# Fitting a nanobody to the helical surface of ClpS

A histidine marks this site on ClpS, the bacterial ATP-dependent Clp protease adapter protein. Its ring projects from a helix, offering a nanobody both a flat surface to lie against and nitrogens for hydrogen bonding. None of these nanobodies has been made or assayed, so all structures and binding effects are predictions.

Target sequence: MGVSDTATRTQPRTQTRTPPQYKVLLLNDDYTPMDFVVEVLMRFFGKSELEAVRVMLEVHHAGVGVAGVYPFEIAETKVAQVTRAAQQAEYPLQCTLEPE

Starting nanobody: EVQLLESGGGEVQPGGSLRLSCAASGFTSSIFSMSWYRQAPGKQREWVSVIILGVNTRYAESVKGRFTISRDNAKNTLYLQMSSLRAEDTAVYYCTSVVRIGAGILDLEEYWGQGTLVTVKP

Numbering runs sequentially along each chain, without an antibody scheme. The histidine is target H61, initially surrounded by binder S33, Y37, W47 and V50. The binder's CDR2 loop lies along target L50, R54, L57 and E58, while CDR3 reaches target M34, D35, V38, E49 and H60. Each variant is compared with the parent sequence, meaning the best design so far.

## 1. S33R and L106D

Together, S33R in CDR1 and L106D in CDR3 are predicted to destabilize the complex greatly. In the parent, the serine hydrogen-bonds to target H61 and rests against L57, while the leucine covers target D35 and V38. The variant cannot be placed reliably. Crowding by arginine and repulsion between aspartates are both plausible, and neither mutation is kept.

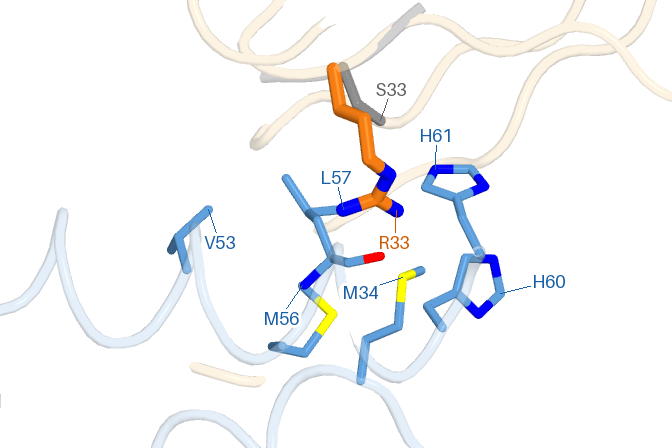
S33R is overlaid on the parent's pose, with the old side chain gray, the new one orange and target residues, including L57 and H61, blue. These views use one predicted model apiece and draw its polar contacts as dashes; only those that persist from model to model count as bonds in the text.

## 2. R58H

R58H in CDR2 is predicted to destabilize the complex and is dropped. The arginine only grazes target E58, and the variant has no dependable pose. A shorter, mostly neutral histidine may give up some electrostatic attraction to that glutamate.

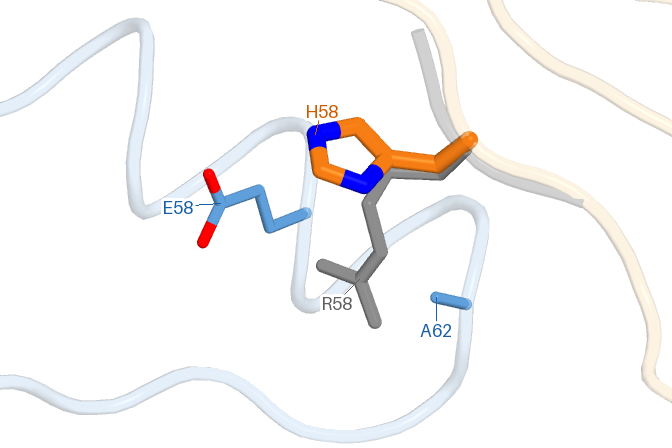
R58H is superimposed on the parent's pose beside target E58 and A62.

## 3. V98T

With V98T in CDR3, the prediction is a strongly destabilized complex, so valine stays. It sits against target M34 and L57, whereas the threonine's contacts are uncertain. The two side chains have nearly the same shape, which suggests that the cost comes from putting a hydroxyl against a hydrophobic patch.

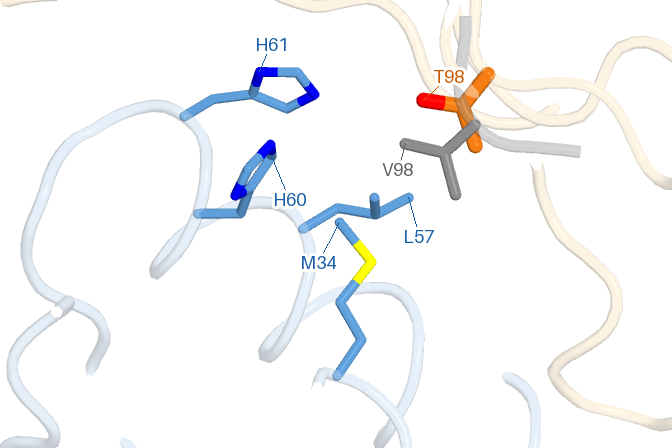
V98T is shown with target M34, L57, H60 and H61.

## 4. I105P

The CDR3 mutation I105P is predicted to destabilize the complex and is set aside. Isoleucine leans on target E49, and no convincing arrangement emerges with proline. Its ring restricts the backbone and may distort the loop.

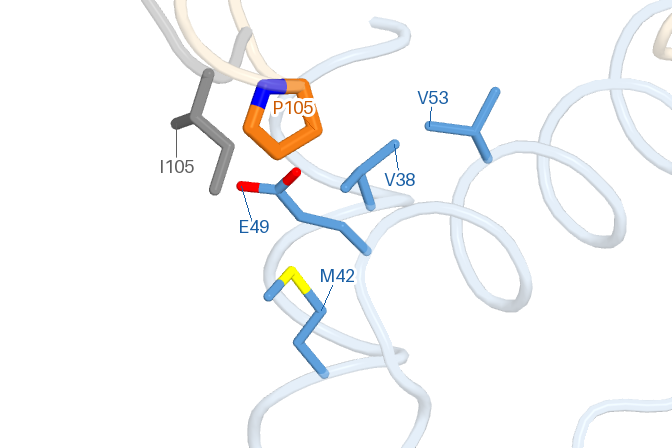
I105P appears with target V38, M42, E49 and V53.

## 5. R100I and L106N

Pairing R100I with L106N in CDR3 is predicted to destabilize the complex, leaving the parent sequence unchanged. The arginine has no persistent target partner, while the leucine lies against target D35 and V38. Losing that nonpolar cover could matter, but the variant's pose is uncertain and the two effects cannot be separated.

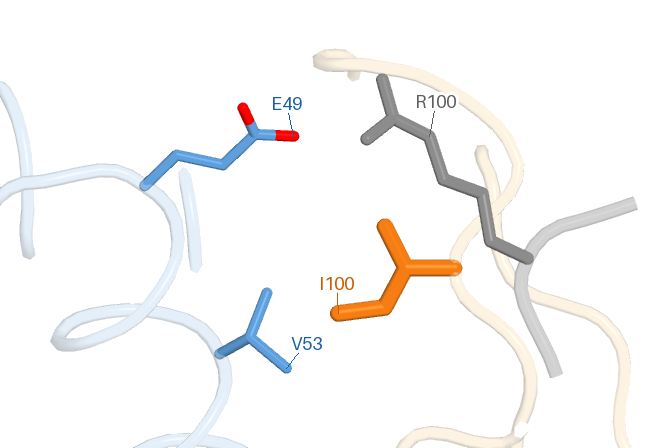
R100I is laid onto the parent's pose near target E49 and V53.

## 6. R58V and R100K

R58V in CDR2 and R100K in CDR3 are jointly predicted to destabilize the complex, and both are discarded. Of the two arginines, only binder R58 has even a light, steady contact, with target E58. There is no trustworthy new pose, though lost attraction to that glutamate would also fit R58H.

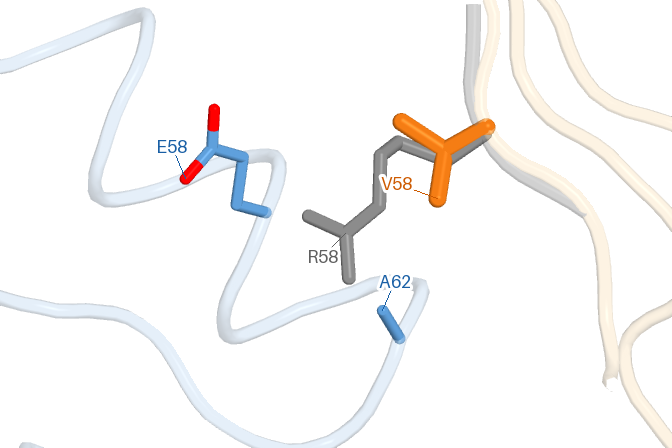
R58V is overlaid on the parent's pose with target E58 and A62.

## 7. N56Y and I105K

Combining N56Y in CDR2 with I105K in CDR3 is predicted to stabilize the complex, and both enter the parent sequence. Tyrosine lies against target R54, which asparagine only brushes, while lysine touches target E49 more lightly than isoleucine does. Elsewhere, binder S35 settles against target H61, and binder L53 leaves target R54. An aromatic ring suits an arginine neighbor and lysine suits an acidic one, so either mutation could contribute.

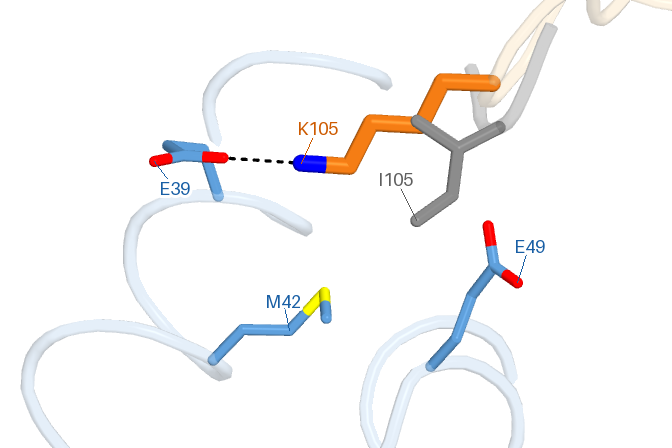
I105K is shown with target E39, M42 and E49.

## 8. L53D and L106R

L53D in CDR2 with L106R in CDR3 is predicted to destabilize the complex severely, so both leucines stay. Aspartate gives up the contact with target L50, and arginine loses target V38 and merely skims D35. Binder I52 also parts from target E58. A new salt bridge from binder R100 to target E49 apparently cannot offset the lost packing.

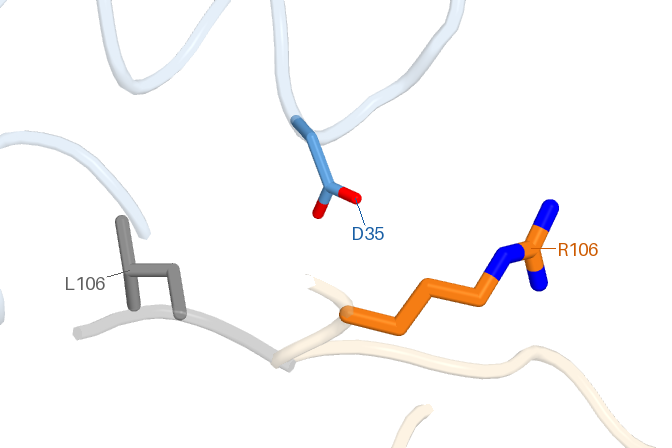
L106R is shown near target D35, with the parent binder laid onto the variant's pose.

## 9. I52V

Shortening a CDR2 side chain with I52V is predicted to destabilize the complex sharply, and the mutation is dropped. Isoleucine spans target R54, L57 and E58. The valine variant cannot be positioned with confidence, but the result suggests that the extra carbon is needed to fill the space against this helix.

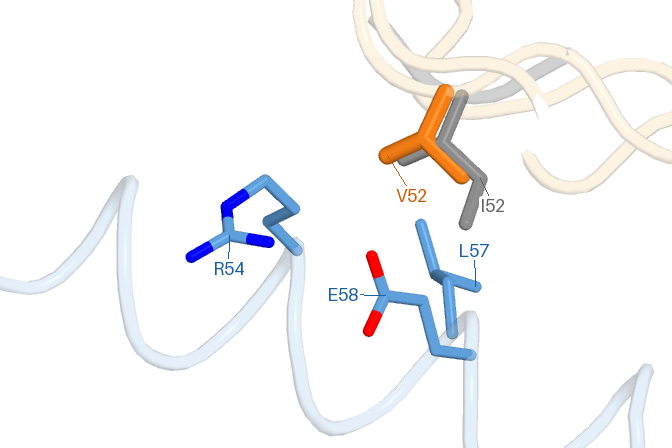
I52V appears beside target R54, L57 and E58.

## 10. V98Q

V98Q in CDR3 is predicted to destabilize the complex and is not kept. Glutamine retains target L57 and hydrogen-bonds to H61, but loses M34. Binder Y37 gains packing against target H61, while binder S33, S35 and E110 lose theirs against target L57, H61 and H60, respectively. As with threonine, a polar group seems a poor trade for valine's hydrophobic fit.

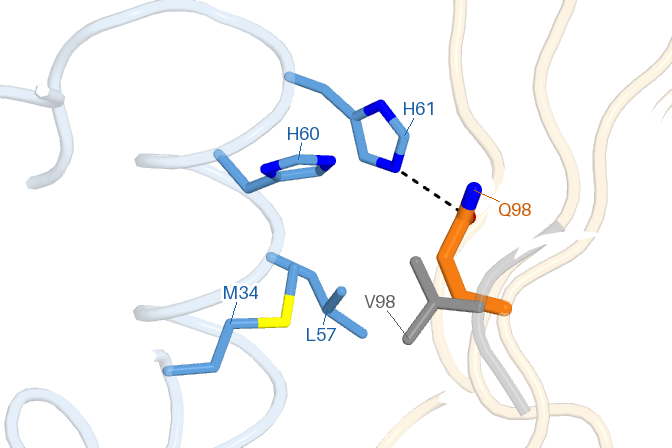
V98Q is shown among target M34, L57, H60 and H61.

## 11. L53D

On its own, L53D is predicted to destabilize the complex, so the parent sequence stands. Leucine's contact with target L50 gives way to a glancing one with R54. Binder I52 loses target R54, although binder R100 again pairs with target E49. Hydrophobic contact seems preferable here, and the larger penalty in variant 8 suggests that L106R adds a cost of its own.

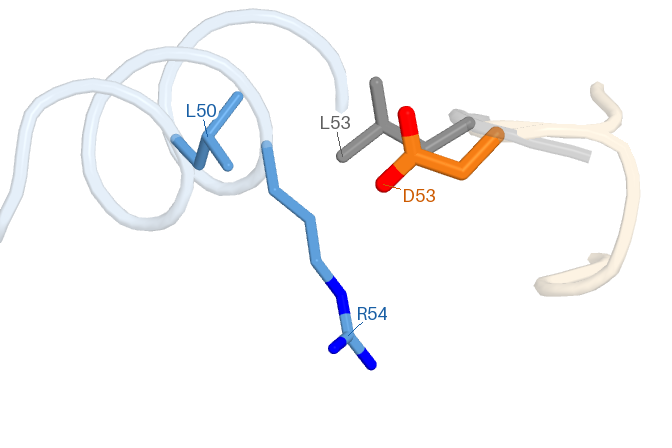
L53D appears with target L50 and R54.

## 12. S35L

For S35L in CDR1, the prediction is a greatly destabilized complex, and the mutation is discarded. Serine nestles against target H61 and hydrogen-bonds to it. No reliable pose is available with leucine, which lacks the hydroxyl and probably crowds the histidine.

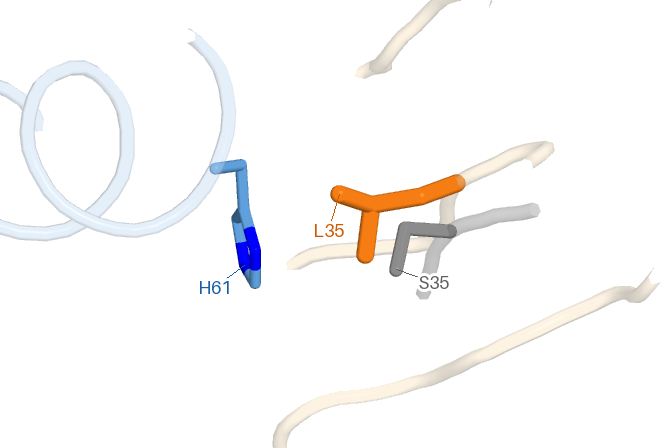
S35L is shown beside target H61.

## 13. F32L

F32L in CDR1 is predicted to stabilize the complex and joins the parent sequence. Phenylalanine rests on target V53, whereas leucine only brushes V53 and L57. These lighter contacts do not explain the gain.

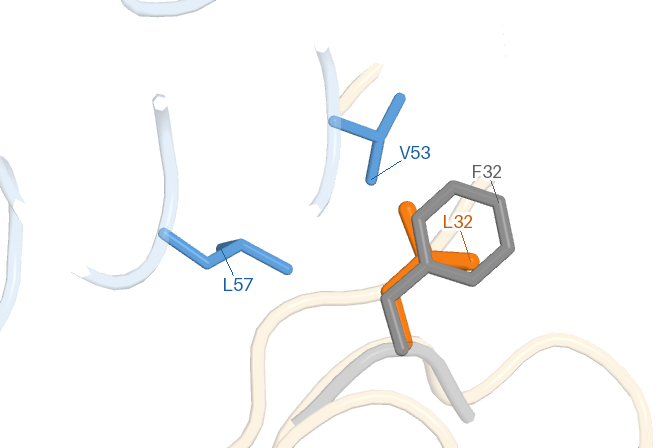
F32L is shown with target V53 and L57.

## 14. T57I

The CDR2 mutation T57I is predicted to stabilize the complex and is carried forward. Neither side chain contacts ClpS consistently, but binder L53 regains its contact with target R54. The effect may be indirect, through the shape of the loop.

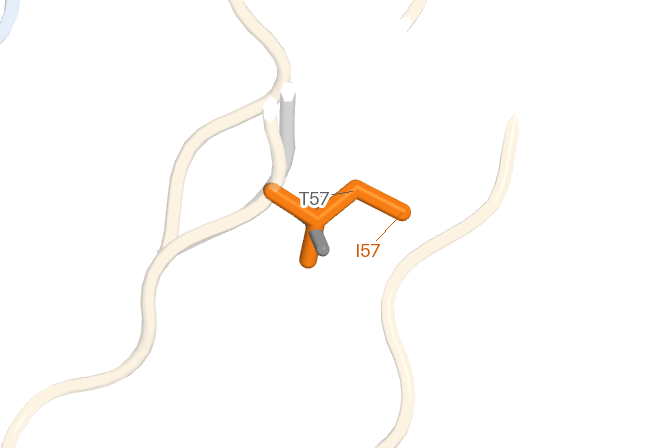
T57I is shown with no target residue close enough to draw.

## 15. S35G and G104L

S35G in CDR1 and G104L in CDR3 together are predicted to stabilize the complex, and both are kept. In this parent, serine only grazes target H61, and glycine makes no lasting contact. Binder position 104 has no steady partner before or after, but nearby L106 trades target D35 for V53. That more hydrophobic pairing, or extra room for the histidine, might help, though neither mutation is tried alone.

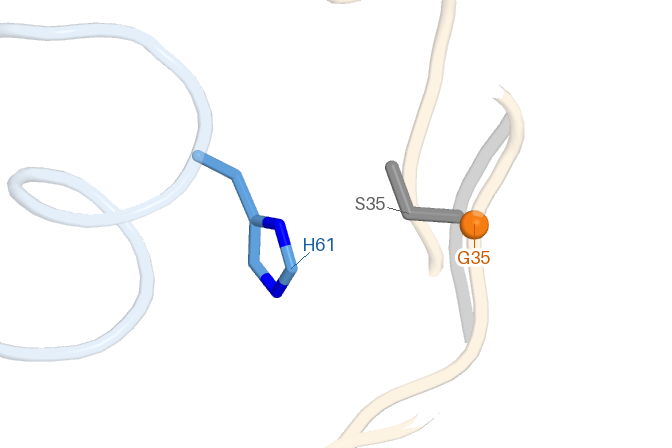
S35G appears near target H61.

## 16. V50T and T96Q

Introducing V50T in CDR2 and T96Q in CDR3 is predicted to destabilize the complex, so neither is retained. The new threonine keeps valine's contact with target H61, and glutamine adds a faint touch on target H60 to the existing one on H61. Binder E110 loses its packing against target H60. That loss or the added polarity around the histidines could be responsible.

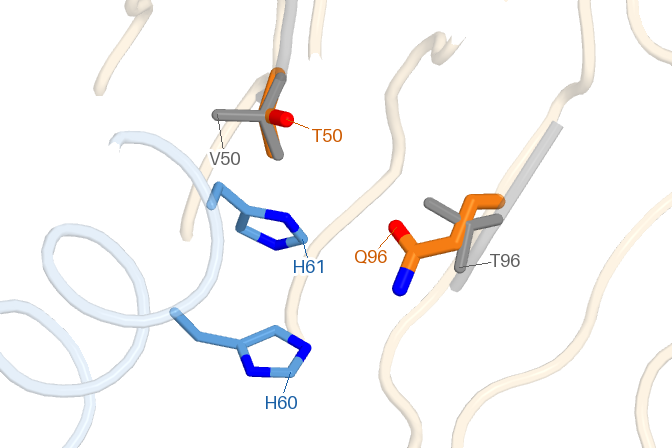
V50T and T96Q are shown with target H60 and H61.

## The resulting design and what ClpS wants

Variant 15 is the best overall, carrying F32L, S35G, N56Y, T57I, G104L and I105K. Together, these mutations are predicted to stabilize the complex greatly relative to the start, and the interface is modelled with confidence.

Final nanobody: EVQLLESGGGEVQPGGSLRLSCAASGFTSSILSMGWYRQAPGKQREWVSVIILGVYIRYAESVKGRFTISRDNAKNTLYLQMSSLRAEDTAVYYCTSVVRIGALKLDLEEYWGQGTLVTVKP

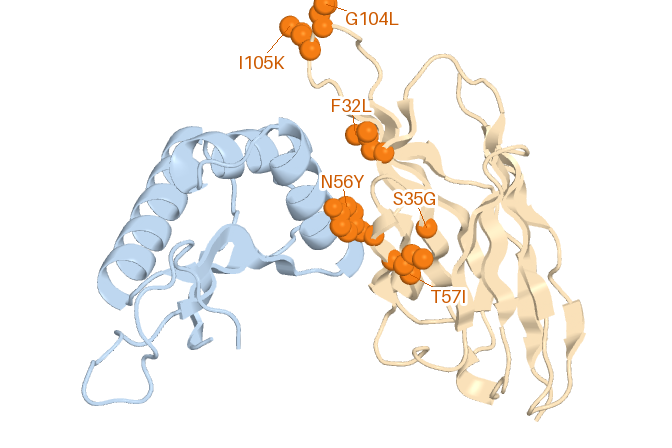
The final complex shows the target in pale blue and the binder in pale orange, with side chains that differ from the start as orange spheres.

The predictions favor a close-fitting pocket for target H61, with hydrogen bonds from binder S33 and Y37, nonpolar walls from W47 and V50, and a small residue at binder position 35. Next door, binder E110 hydrogen-bonds to target H60.

Beyond the pocket, they favor well-fitted aliphatic side chains: binder I52 across target R54, L57 and E58, binder L53 on target L50 and R54, and binder V98 on target M34 and L57. Binder L106 and L108 extend this cover over target V38, V53 and M34. At the edges, the aromatic binder Y56 meets target R54, while binder R58 and R100 form salt bridges with target E58 and E49, respectively.

The predictions argue against bulk at binder position 35, a shorter side chain at 52, polarity at 98, proline at 105, and charge at 53 or, less certainly, 106. On this surface, a new hydrogen bond or salt bridge is not expected to repay the loss of a good hydrophobic fit.